A nanobody against a response regulator receiver protein

The surface that this nanobody covers is largely helical. One helix of the target lays out methionine and isoleucine side chains among polar and charged neighbours, and a loop and the start of another helix, distant in sequence, complete the patch. The target is a response regulator receiver protein from Desulfobacterales, possibly one domain of a longer chain. All structures here are computer models, and every gain or loss of binding comes from prediction, not experiment.

Target sequence: MQTIIVADDDTNLRTMLRQILEIENYHVIEADNGQKVIDYVNEHPVDLVITDLIMPKKEGIETINELSKLFPDLPIFAMSGACMTDSKLYLEIAKKLGVVQTFLKPFDINEMLNAVKSVL

Starting nanobody: QVQLQESGGGLVQPGGSLRLSCAASGDVSRINLIGWYRQSPGKQRELVATINSNGYTYHVYSVKGRFTISRENAKNAWYLQMNSLKPEDTGVYYCHALLEGRRQSWGQGTQVTVSS

This is the structural model for those sequences.
Amino acid sequence: MQTIIVADDDTNLRTMLRQILEIENYHVIEADNGQKVIDYVNEHPVDLVITDLIMPKKEGIETINELSKLFPDLPIFAMSGACMTDSKLYLEIAKKLGVVQTFLKPFDINEMLNAVKSVL
Amino acid sequence: QVQLQESGGGLVQPGGSLRLSCAASGDVSRINLIGWYRQSPGKQRELVATINSNGYTYHVYSVKGRFTISRENAKNAWYLQMNSLKPEDTGVYYCHALLEGRRQSWGQGTQVTVSS
Repeated sequence: MQTIIVADDDTNLRTMLRQILEIENYHVIEADNGQKVIDYVNEHPVDLVITDLIMPKKEGIETINELSKLFPDLPIFAMSGACMTDSKLYLEIAKKLGVVQTFLKPFDINEMLNAVKSVL
Repeated sequence: QVQLQESGGGLVQPGGSLRLSCAASGDVSRINLIGWYRQSPGKQRELVATINSNGYTYHVYSVKGRFTISRENAKNAWYLQMNSLKPEDTGVYYCHALLEGRRQSWGQGTQVTVSS
């Protein structure tokens, strides 16, 4: 059973993503900040991280940078909100840090599910 | 543990409406998420809409504004109101339940056909 971390401080979206991924038989770990992601990956095997770029305490960009250095083979998807200017910039930065795929909110969950299946 | 039965499918013209029903029996108190999925001819099954135990709903973009998922707790029933139907909405619609402990249950499906 493959393990996915979903990191987002939006509780409704995060819970929905977890539940939908569990339907596809993934083990899902929820995090509401980047430090929880880092702590978990250091202690447990993880097959994919899906993270929002804007989170309290530890931002998603910092989390992606740290994961890419410590776990270069760990695939990462990045999500960002609907503000076109800031969202495009953050997603471009995430791509340069090596994320596998980016998602601009609101996104089609079927597109996210297809991307997950293609990586795992 | 949970049995699901869909109903309400049928043949309808473009622009028409249908209301799908999903009746649940068994350990219904353990349902965490109800979803409607559809399988169009020649395609894989895809998510259409969900509603969780807190009442939070999600609809995919292709149906947002046209379809509405809802629940009726007193009847252990969930509904998908489908308005402004298009030929691309044609397919078999399945009710799905995600239960506590990651257990899942699928209904048998109900055919929806939108024909010009």

Residues are numbered sequentially along each chain, not by an antibody scheme. At the start, the binder's Leu33 in CDR1 rests on target Gln19, while Tyr56 and Tyr58 in CDR2 cover target Met16. From CDR3, His96, Leu98 and Gln104 gather around target Ile23, and Arg102 reaches target His27. Framework residues Leu47 and Tyr61 meet the target's Ile20, Pro106, Ile109 and Asn110. Each round edits the working design, the best found so far, and is judged against it.

The first round makes the edit Y58R, which is predicted to weaken binding greatly. The binder's Tyr58 lies against target Met16 and Ile109 and hydrogen bonds to the backbone of Ile109. With arginine, the model finds no reliable placement for the nanobody. A flexible, charged side chain is probably a poor partner for these two nonpolar residues.

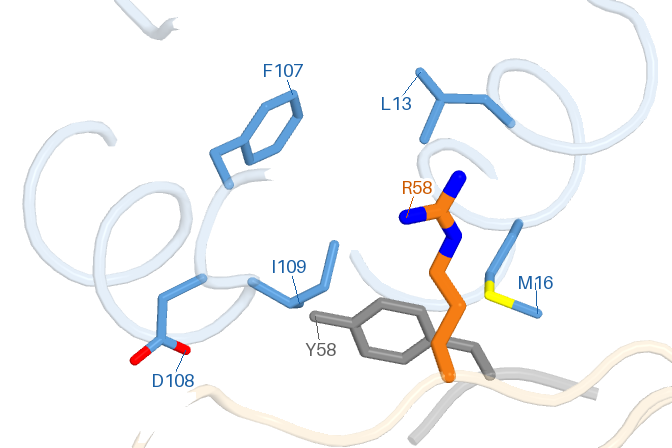
Y58R beside target Met16, Phe107 and Ile109, with the old side chain in gray, the new one in orange and the target's residues in blue. Each close-up shows one of several predicted models, with close polar atoms joined by dashes; some don't hold up in repeat predictions, and the text doesn't count them.

Round two combines L33F, L98I and R102D, and the result is expected to be a much weaker binder. Before the edits, both binder leucines touch target Gln19, Leu98 also touches target Ile23, and Arg102 hydrogen bonds to target His27. Afterwards no trustworthy complex emerges. The new ring, the shifted branch and the reversed charge arrive together, so none can be blamed alone.

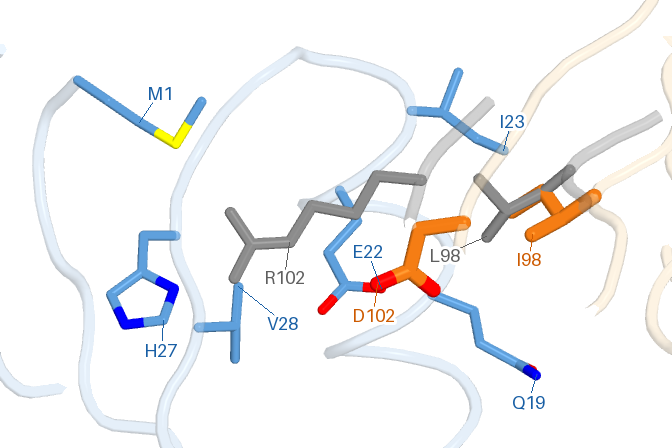
R102D and L98I near target Gln19, Glu22, Ile23 and His27.

In round three, L33Q is expected to reduce affinity. The glutamine still rests on target Gln19, but binder Leu98 loses touch with target Ile23. A polar amide at position 33 seems to add nothing while loosening the nonpolar packing nearby. The starting sequence remains the working design.

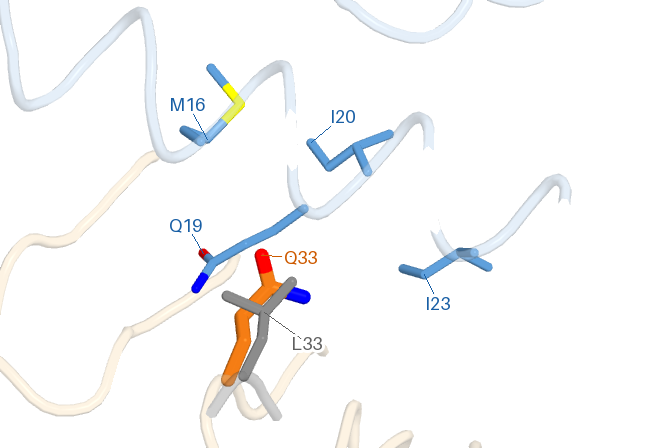
L33Q among target Met16, Gln19, Ile20 and Ile23.

Y56H, L98V and R102L, made together in round four, are far inferior by the score. They shrink the binder's ring over target Asn12 and Met16, shorten the side chain on target Gln19 and Ile23, and remove the group that bonds to target His27. The binding mode becomes uncertain, and the share of each edit is unknown.

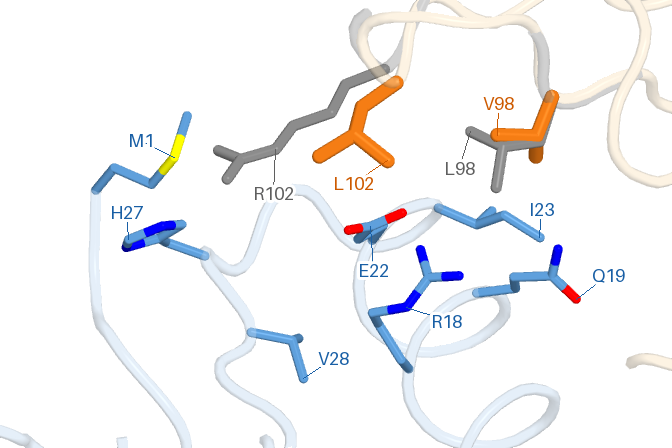
R102L and L98V laid onto the earlier design's pose, near target Gln19, Glu22, Ile23 and His27.

Round five tries L33W, and binding is predicted to strengthen greatly. Where leucine reaches only target Gln19, tryptophan spreads over Asn12, Thr15, Met16 and Gln19 and hydrogen bonds to Thr15. CDR2 joins in, with binder Thr50 touching target Met16 and bonding to Gln19, and binder Asn52 bonding to target Asn12. In exchange, binder Leu47 lets go of target Ile109 and Asn110, and Leu98 of target Ile23. The broad indole ring, able to span neighbouring helical turns, appears to more than repay those losses. Trp33 enters the working design.

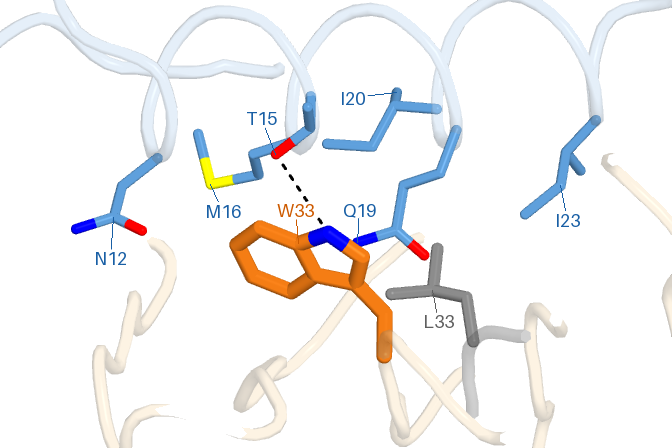
L33W against target Asn12, Thr15, Met16 and Gln19.

With W33Y in round six, the nanobody is expected to be a far weaker binder. The tryptophan's spread from target Asn12 to Gln19 gives way to a complex that cannot be modelled with confidence. Tyrosine is also aromatic and can donate a hydrogen bond, so the size and shape of the fused rings are likely to be what matters.

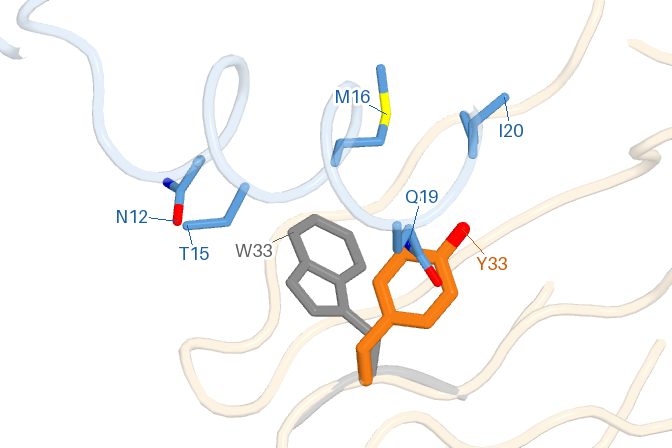
W33Y laid onto the earlier design's pose, beside target Asn12, Thr15, Met16 and Gln19.

Round seven introduces Y58P, which is expected to reduce affinity sharply. In the working design, binder Tyr58 covers target Met16 and Ile109 and bonds to the backbone of both Phe107 and Ile109. Proline has little reach and no hydrogen bond donor, and it may distort the binder's strand. No dependable pose is found.

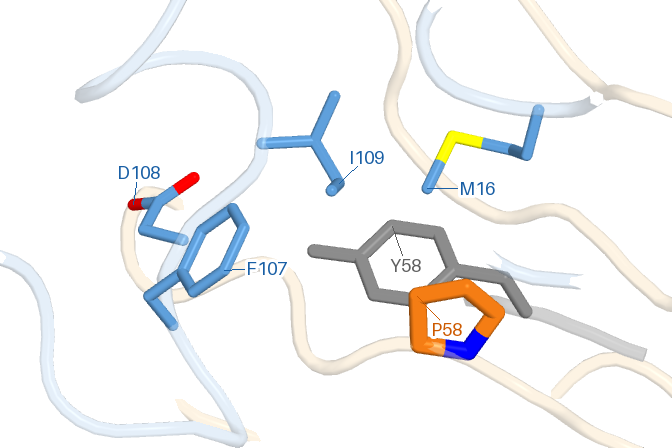
Y58P near target Met16, Phe107 and Ile109.

Y58K follows in round eight and is predicted to weaken binding severely. Lysine could in principle donate hydrogen bonds to the target backbone, yet the nanobody again has no settled position. As with arginine, a charge may be unwelcome beside target Met16 and Ile109.

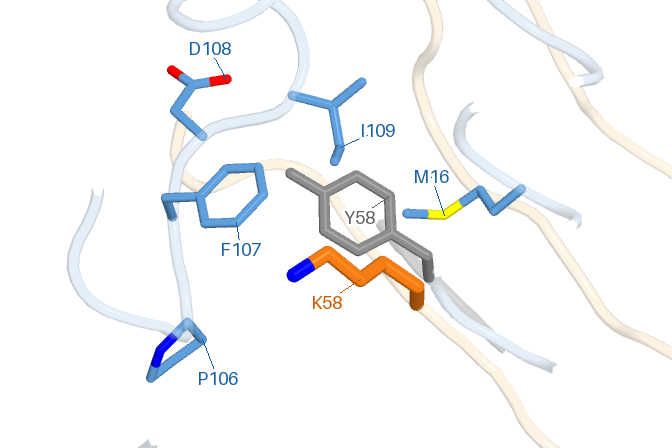
Y58K beside target Met16, Phe107, Asp108 and Ile109.

The edit in round nine, Y58N, is much inferior by the score. Asparagine is neutral, but it is short and polar and probably cannot replace the ring's cover of target Met16 and Ile109. The model offers no convincing complex, which suggests that charge is not the only difficulty here.

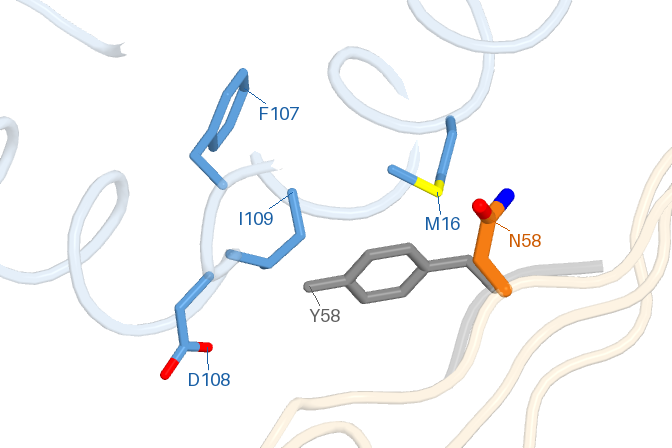
Y58N laid onto the earlier design's pose, near target Met16, Phe107 and Ile109.

In round ten, N32Q is expected to enhance affinity. Binder Asn32 in CDR1 has no lasting contact with the target, whereas the longer glutamine just grazes target Arg18. Meanwhile binder Leu98 eases away from target Gln19. These small changes do not really explain the gain. Gln32 joins Trp33 in the working design.

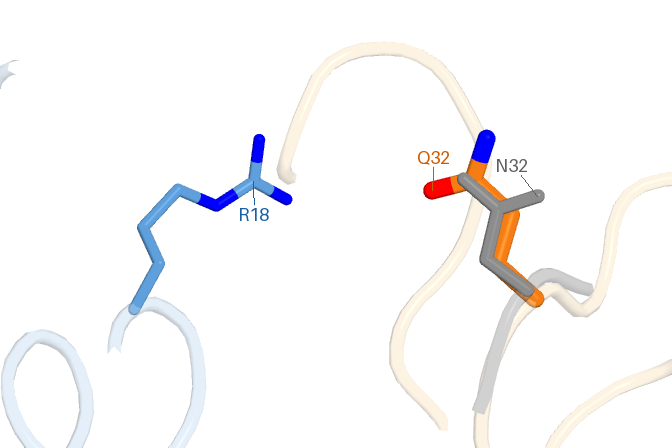
N32Q next to target Arg18.

Round eleven makes Y58L, and the variant is expected to be a much weaker binder. Leucine matches the nonpolar character of target Met16 and Ile109, but cannot make the tyrosine's hydrogen bonds to the backbone of target Phe107 and Ile109. No secure pose is obtained, so in this setting nonpolar character alone seems insufficient.

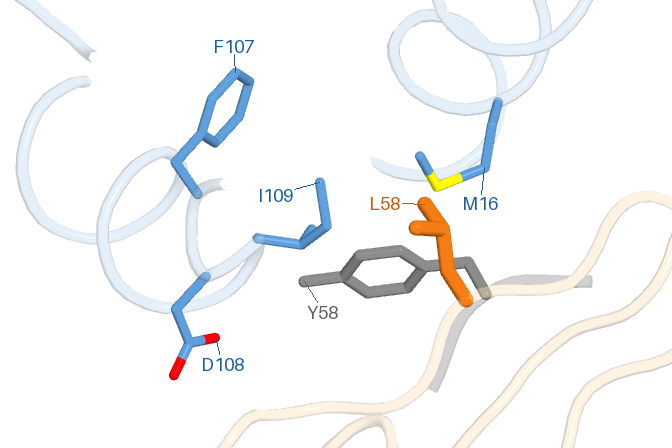
Y58L beside target Met16, Phe107 and Ile109.

V28I, in round twelve, is predicted to leave binding about the same. Neither valine nor isoleucine at this CDR1 position holds a contact with the target, so the added carbon has no evident partner. The working design keeps its valine.

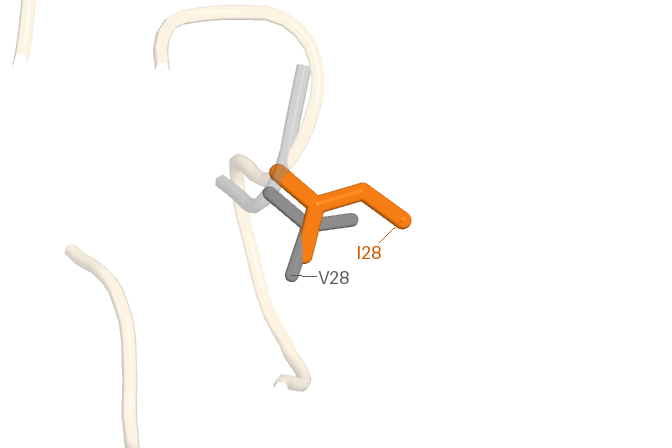
V28I, with no target residue close enough to be drawn.

Round thirteen applies T50G, which is expected to reduce affinity greatly. Binder Thr50 touches target Met16 and bonds to Gln19; glycine does neither, and the nanobody shifts. Binder Trp33 trades target Thr15 for Ile20, Leu47 regains its backbone bond to target Asn110, and Leu98 returns to target Gln19. The framework loses the contact of Tyr37 with target Ile23 and the bond from Gln44 to target Lys117. Small as it is, the threonine appears to help seat the binder on the helix.

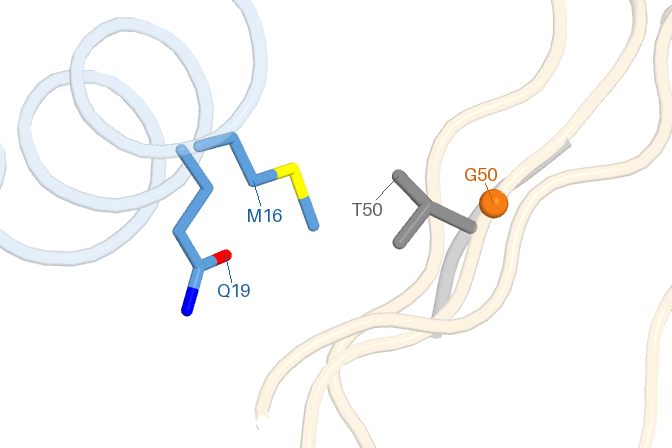
T50G near target Met16 and Gln19.

R102N is the edit in round fourteen, and it is predicted to weaken binding. By now binder Arg102 forms salt bridges with target Glu22 and Glu30, bonds to the backbone of target Val28, and lies against target Arg18 despite their like charges. Asparagine manages only a hydrogen bond to Glu22, although binder Leu98 recovers its contact with target Gln19. A long, positive side chain seems better suited to this acidic edge.

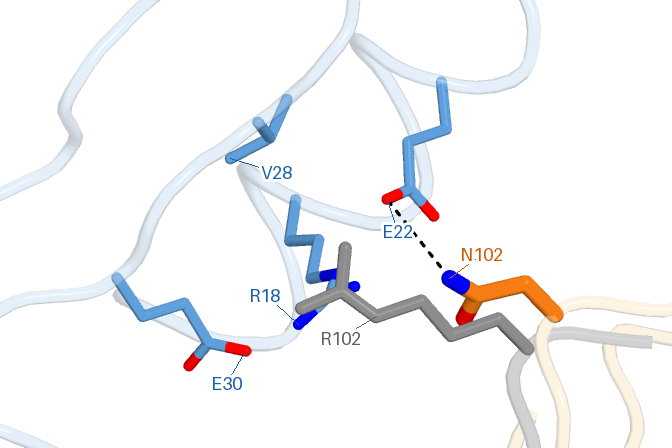
R102N among target Arg18, Glu22, Val28 and Glu30.

Round fifteen brings together Y56H, L98V and R102Q, a set that is far inferior by the score. Beforehand, binder Tyr56 rests on target Asn12, Leu98 brushes target Arg18 and Gln19, and Arg102 pairs with the target's glutamates. The variant cannot be placed reliably. Losing the salt bridges may contribute, but the histidine and valine, also present in round four, could matter as much.

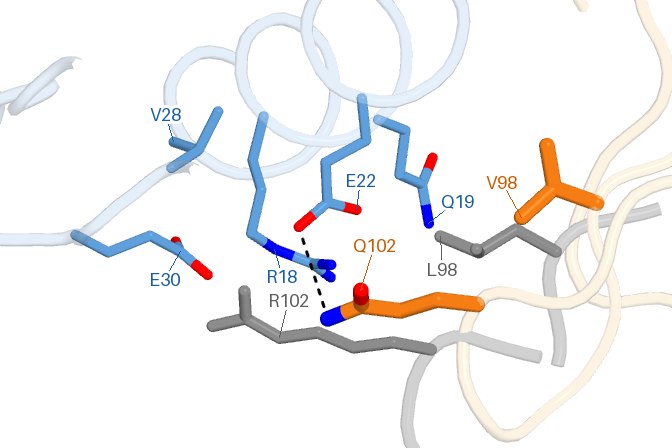
R102Q and L98V near target Arg18, Gln19, Glu22 and Glu30.

After N52S in round sixteen, the nanobody is expected to be a weaker binder. Binder Asn52 hydrogen bonds to target Asn12, which the shorter serine only skims. Farther off, bonds from binder Gln44 to target Lys117 and from binder Tyr61 to the backbone of target Phe107 also disappear. The amide probably provides the reach that this polar pairing needs.

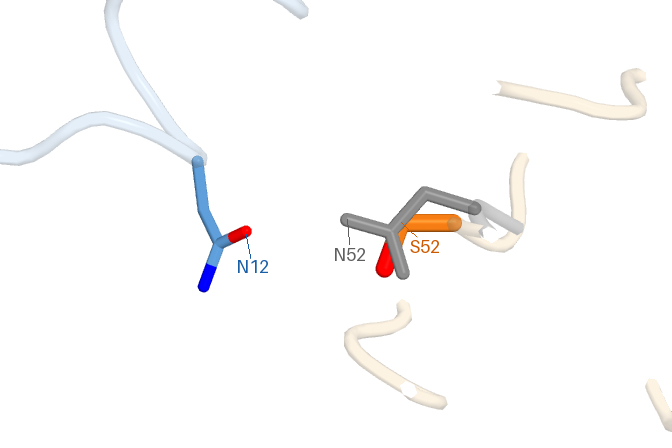
N52S next to target Asn12.

Round seventeen combines Y58L, H96P and R103E, which together are predicted to strengthen binding. Binder Leu58 keeps the packing on target Met16 and Ile109 without the tyrosine's hydrogen bonds. In CDR3, Pro96 gives up the histidine's contact with target Ile23, and position 103 stays clear of the target with either charge. Binder Trp33 moves from target Thr15 and Met16 to Ile20 and Ile23, and the backbone of Gln32 bonds to target Gln19 as Thr50 releases it.

Y58L alone fared badly in this same working design, so the gain depends on one or both of its companions. Replacing the histidine may leave room for the tryptophan beside target Ile23, but no variant tests this separately. All three edits are carried forward.

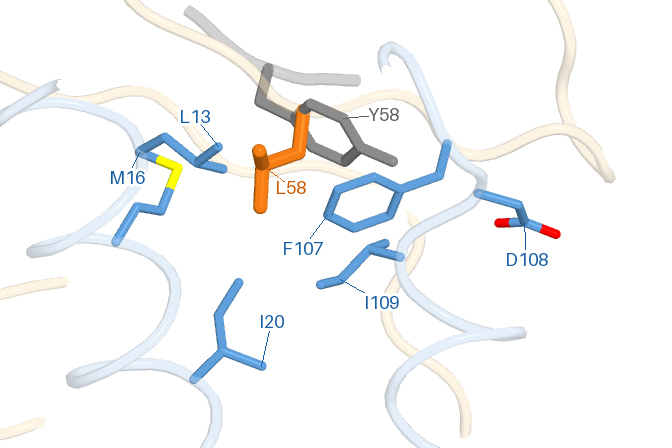
Y58L among target Leu13, Met16, Ile20, Phe107 and Ile109.

In round eighteen, Q32N restores the original residue and is expected to reduce affinity. The backbone bond to target Gln19 persists, while binder Trp33 gains contact with target Met16 and Tyr37 bonds to target Glu24. The contacts do not account for the decline, but it agrees with round ten, and glutamine stays.

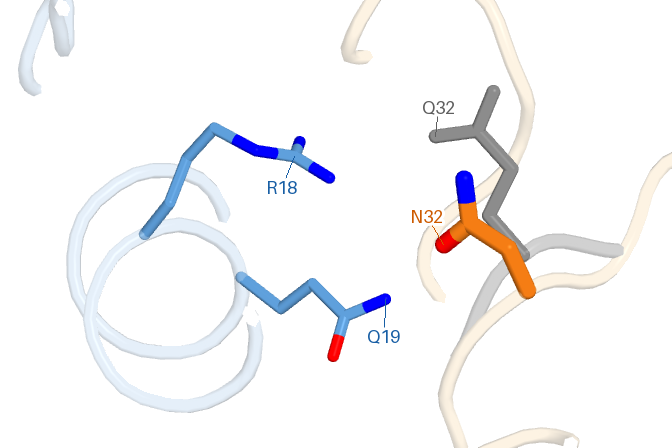
Q32N beside target Arg18 and Gln19.

N52I, in round nineteen, is predicted to weaken binding greatly. Binder Asn52 bonds to target Asn12 and touches Met16, whereas isoleucine holds neither. The bond from binder Gln32 to target Gln19 goes too, and new bonds from binder Tyr37 to target Glu24 and from the backbone of binder Asn54 to target Asn12 do not compensate. Taken with the serine result, this suggests that the site suits an amide of the right length.

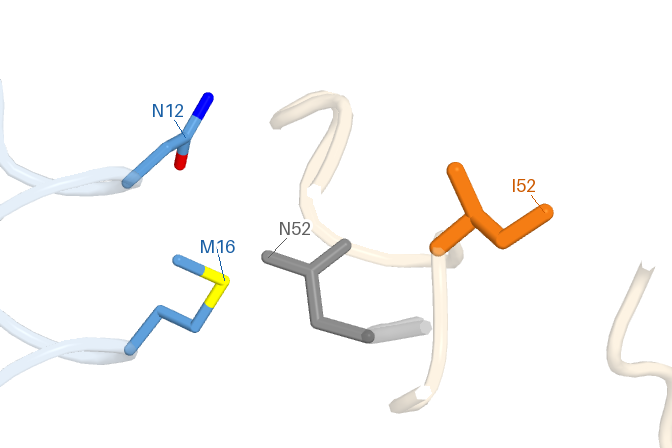
N52I near target Asn12 and Met16.

The best design overall is the one from round seventeen. It carries N32Q, L33W, Y58L, H96P and R103E, has a confidently modelled interface, and is expected to be a much stronger binder than the starting nanobody.

Final nanobody: QVQLQESGGGLVQPGGSLRLSCAASGDVSRIQWIGWYRQSPGKQRELVATINSNGYTLHVYSVKGRFTISRENAKNAWYLQMNSLKPEDTGVYYCPALLEGREQSWGQGTQVTVSS

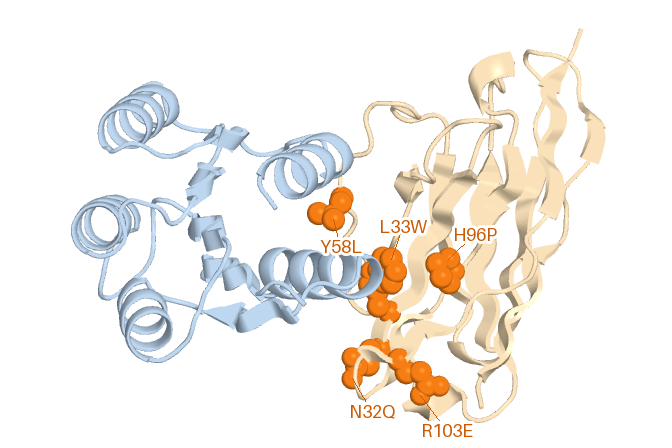
The whole final complex, with the target in pale blue, the binder in pale orange and the side chains that differ from the start as orange spheres.

The predictions favor a binder that covers the target's nonpolar strip of Met16, Ile20, Ile23 and Ile109 and places polar partners around its rim. Binder position 33 does best with tryptophan, which ends up across target Gln19, Ile20 and Ile23. Position 58 favors a bulky, uncharged side chain over target Met16 and Ile109: tyrosine, or leucine only in the company of Pro96 and Glu103. At the rim, the models prefer threonine at binder position 50 against target Met16, asparagine at 52 for target Asn12, arginine at 102 near target Glu22 and, for unclear reasons, glutamine at 32. Binder Leu47, Tyr56, Leu98 and Gln104 also line the final interface, though none was edited alone.

The same predictions argue against glutamine or tyrosine in place of the binder's Trp33, a positive charge, proline or asparagine at 58, glycine at 50, serine or isoleucine at 52, and a short neutral amide at 102. They also show that a preference can depend on the rest of the binder, since an edit that loses alone may belong to a combination that wins.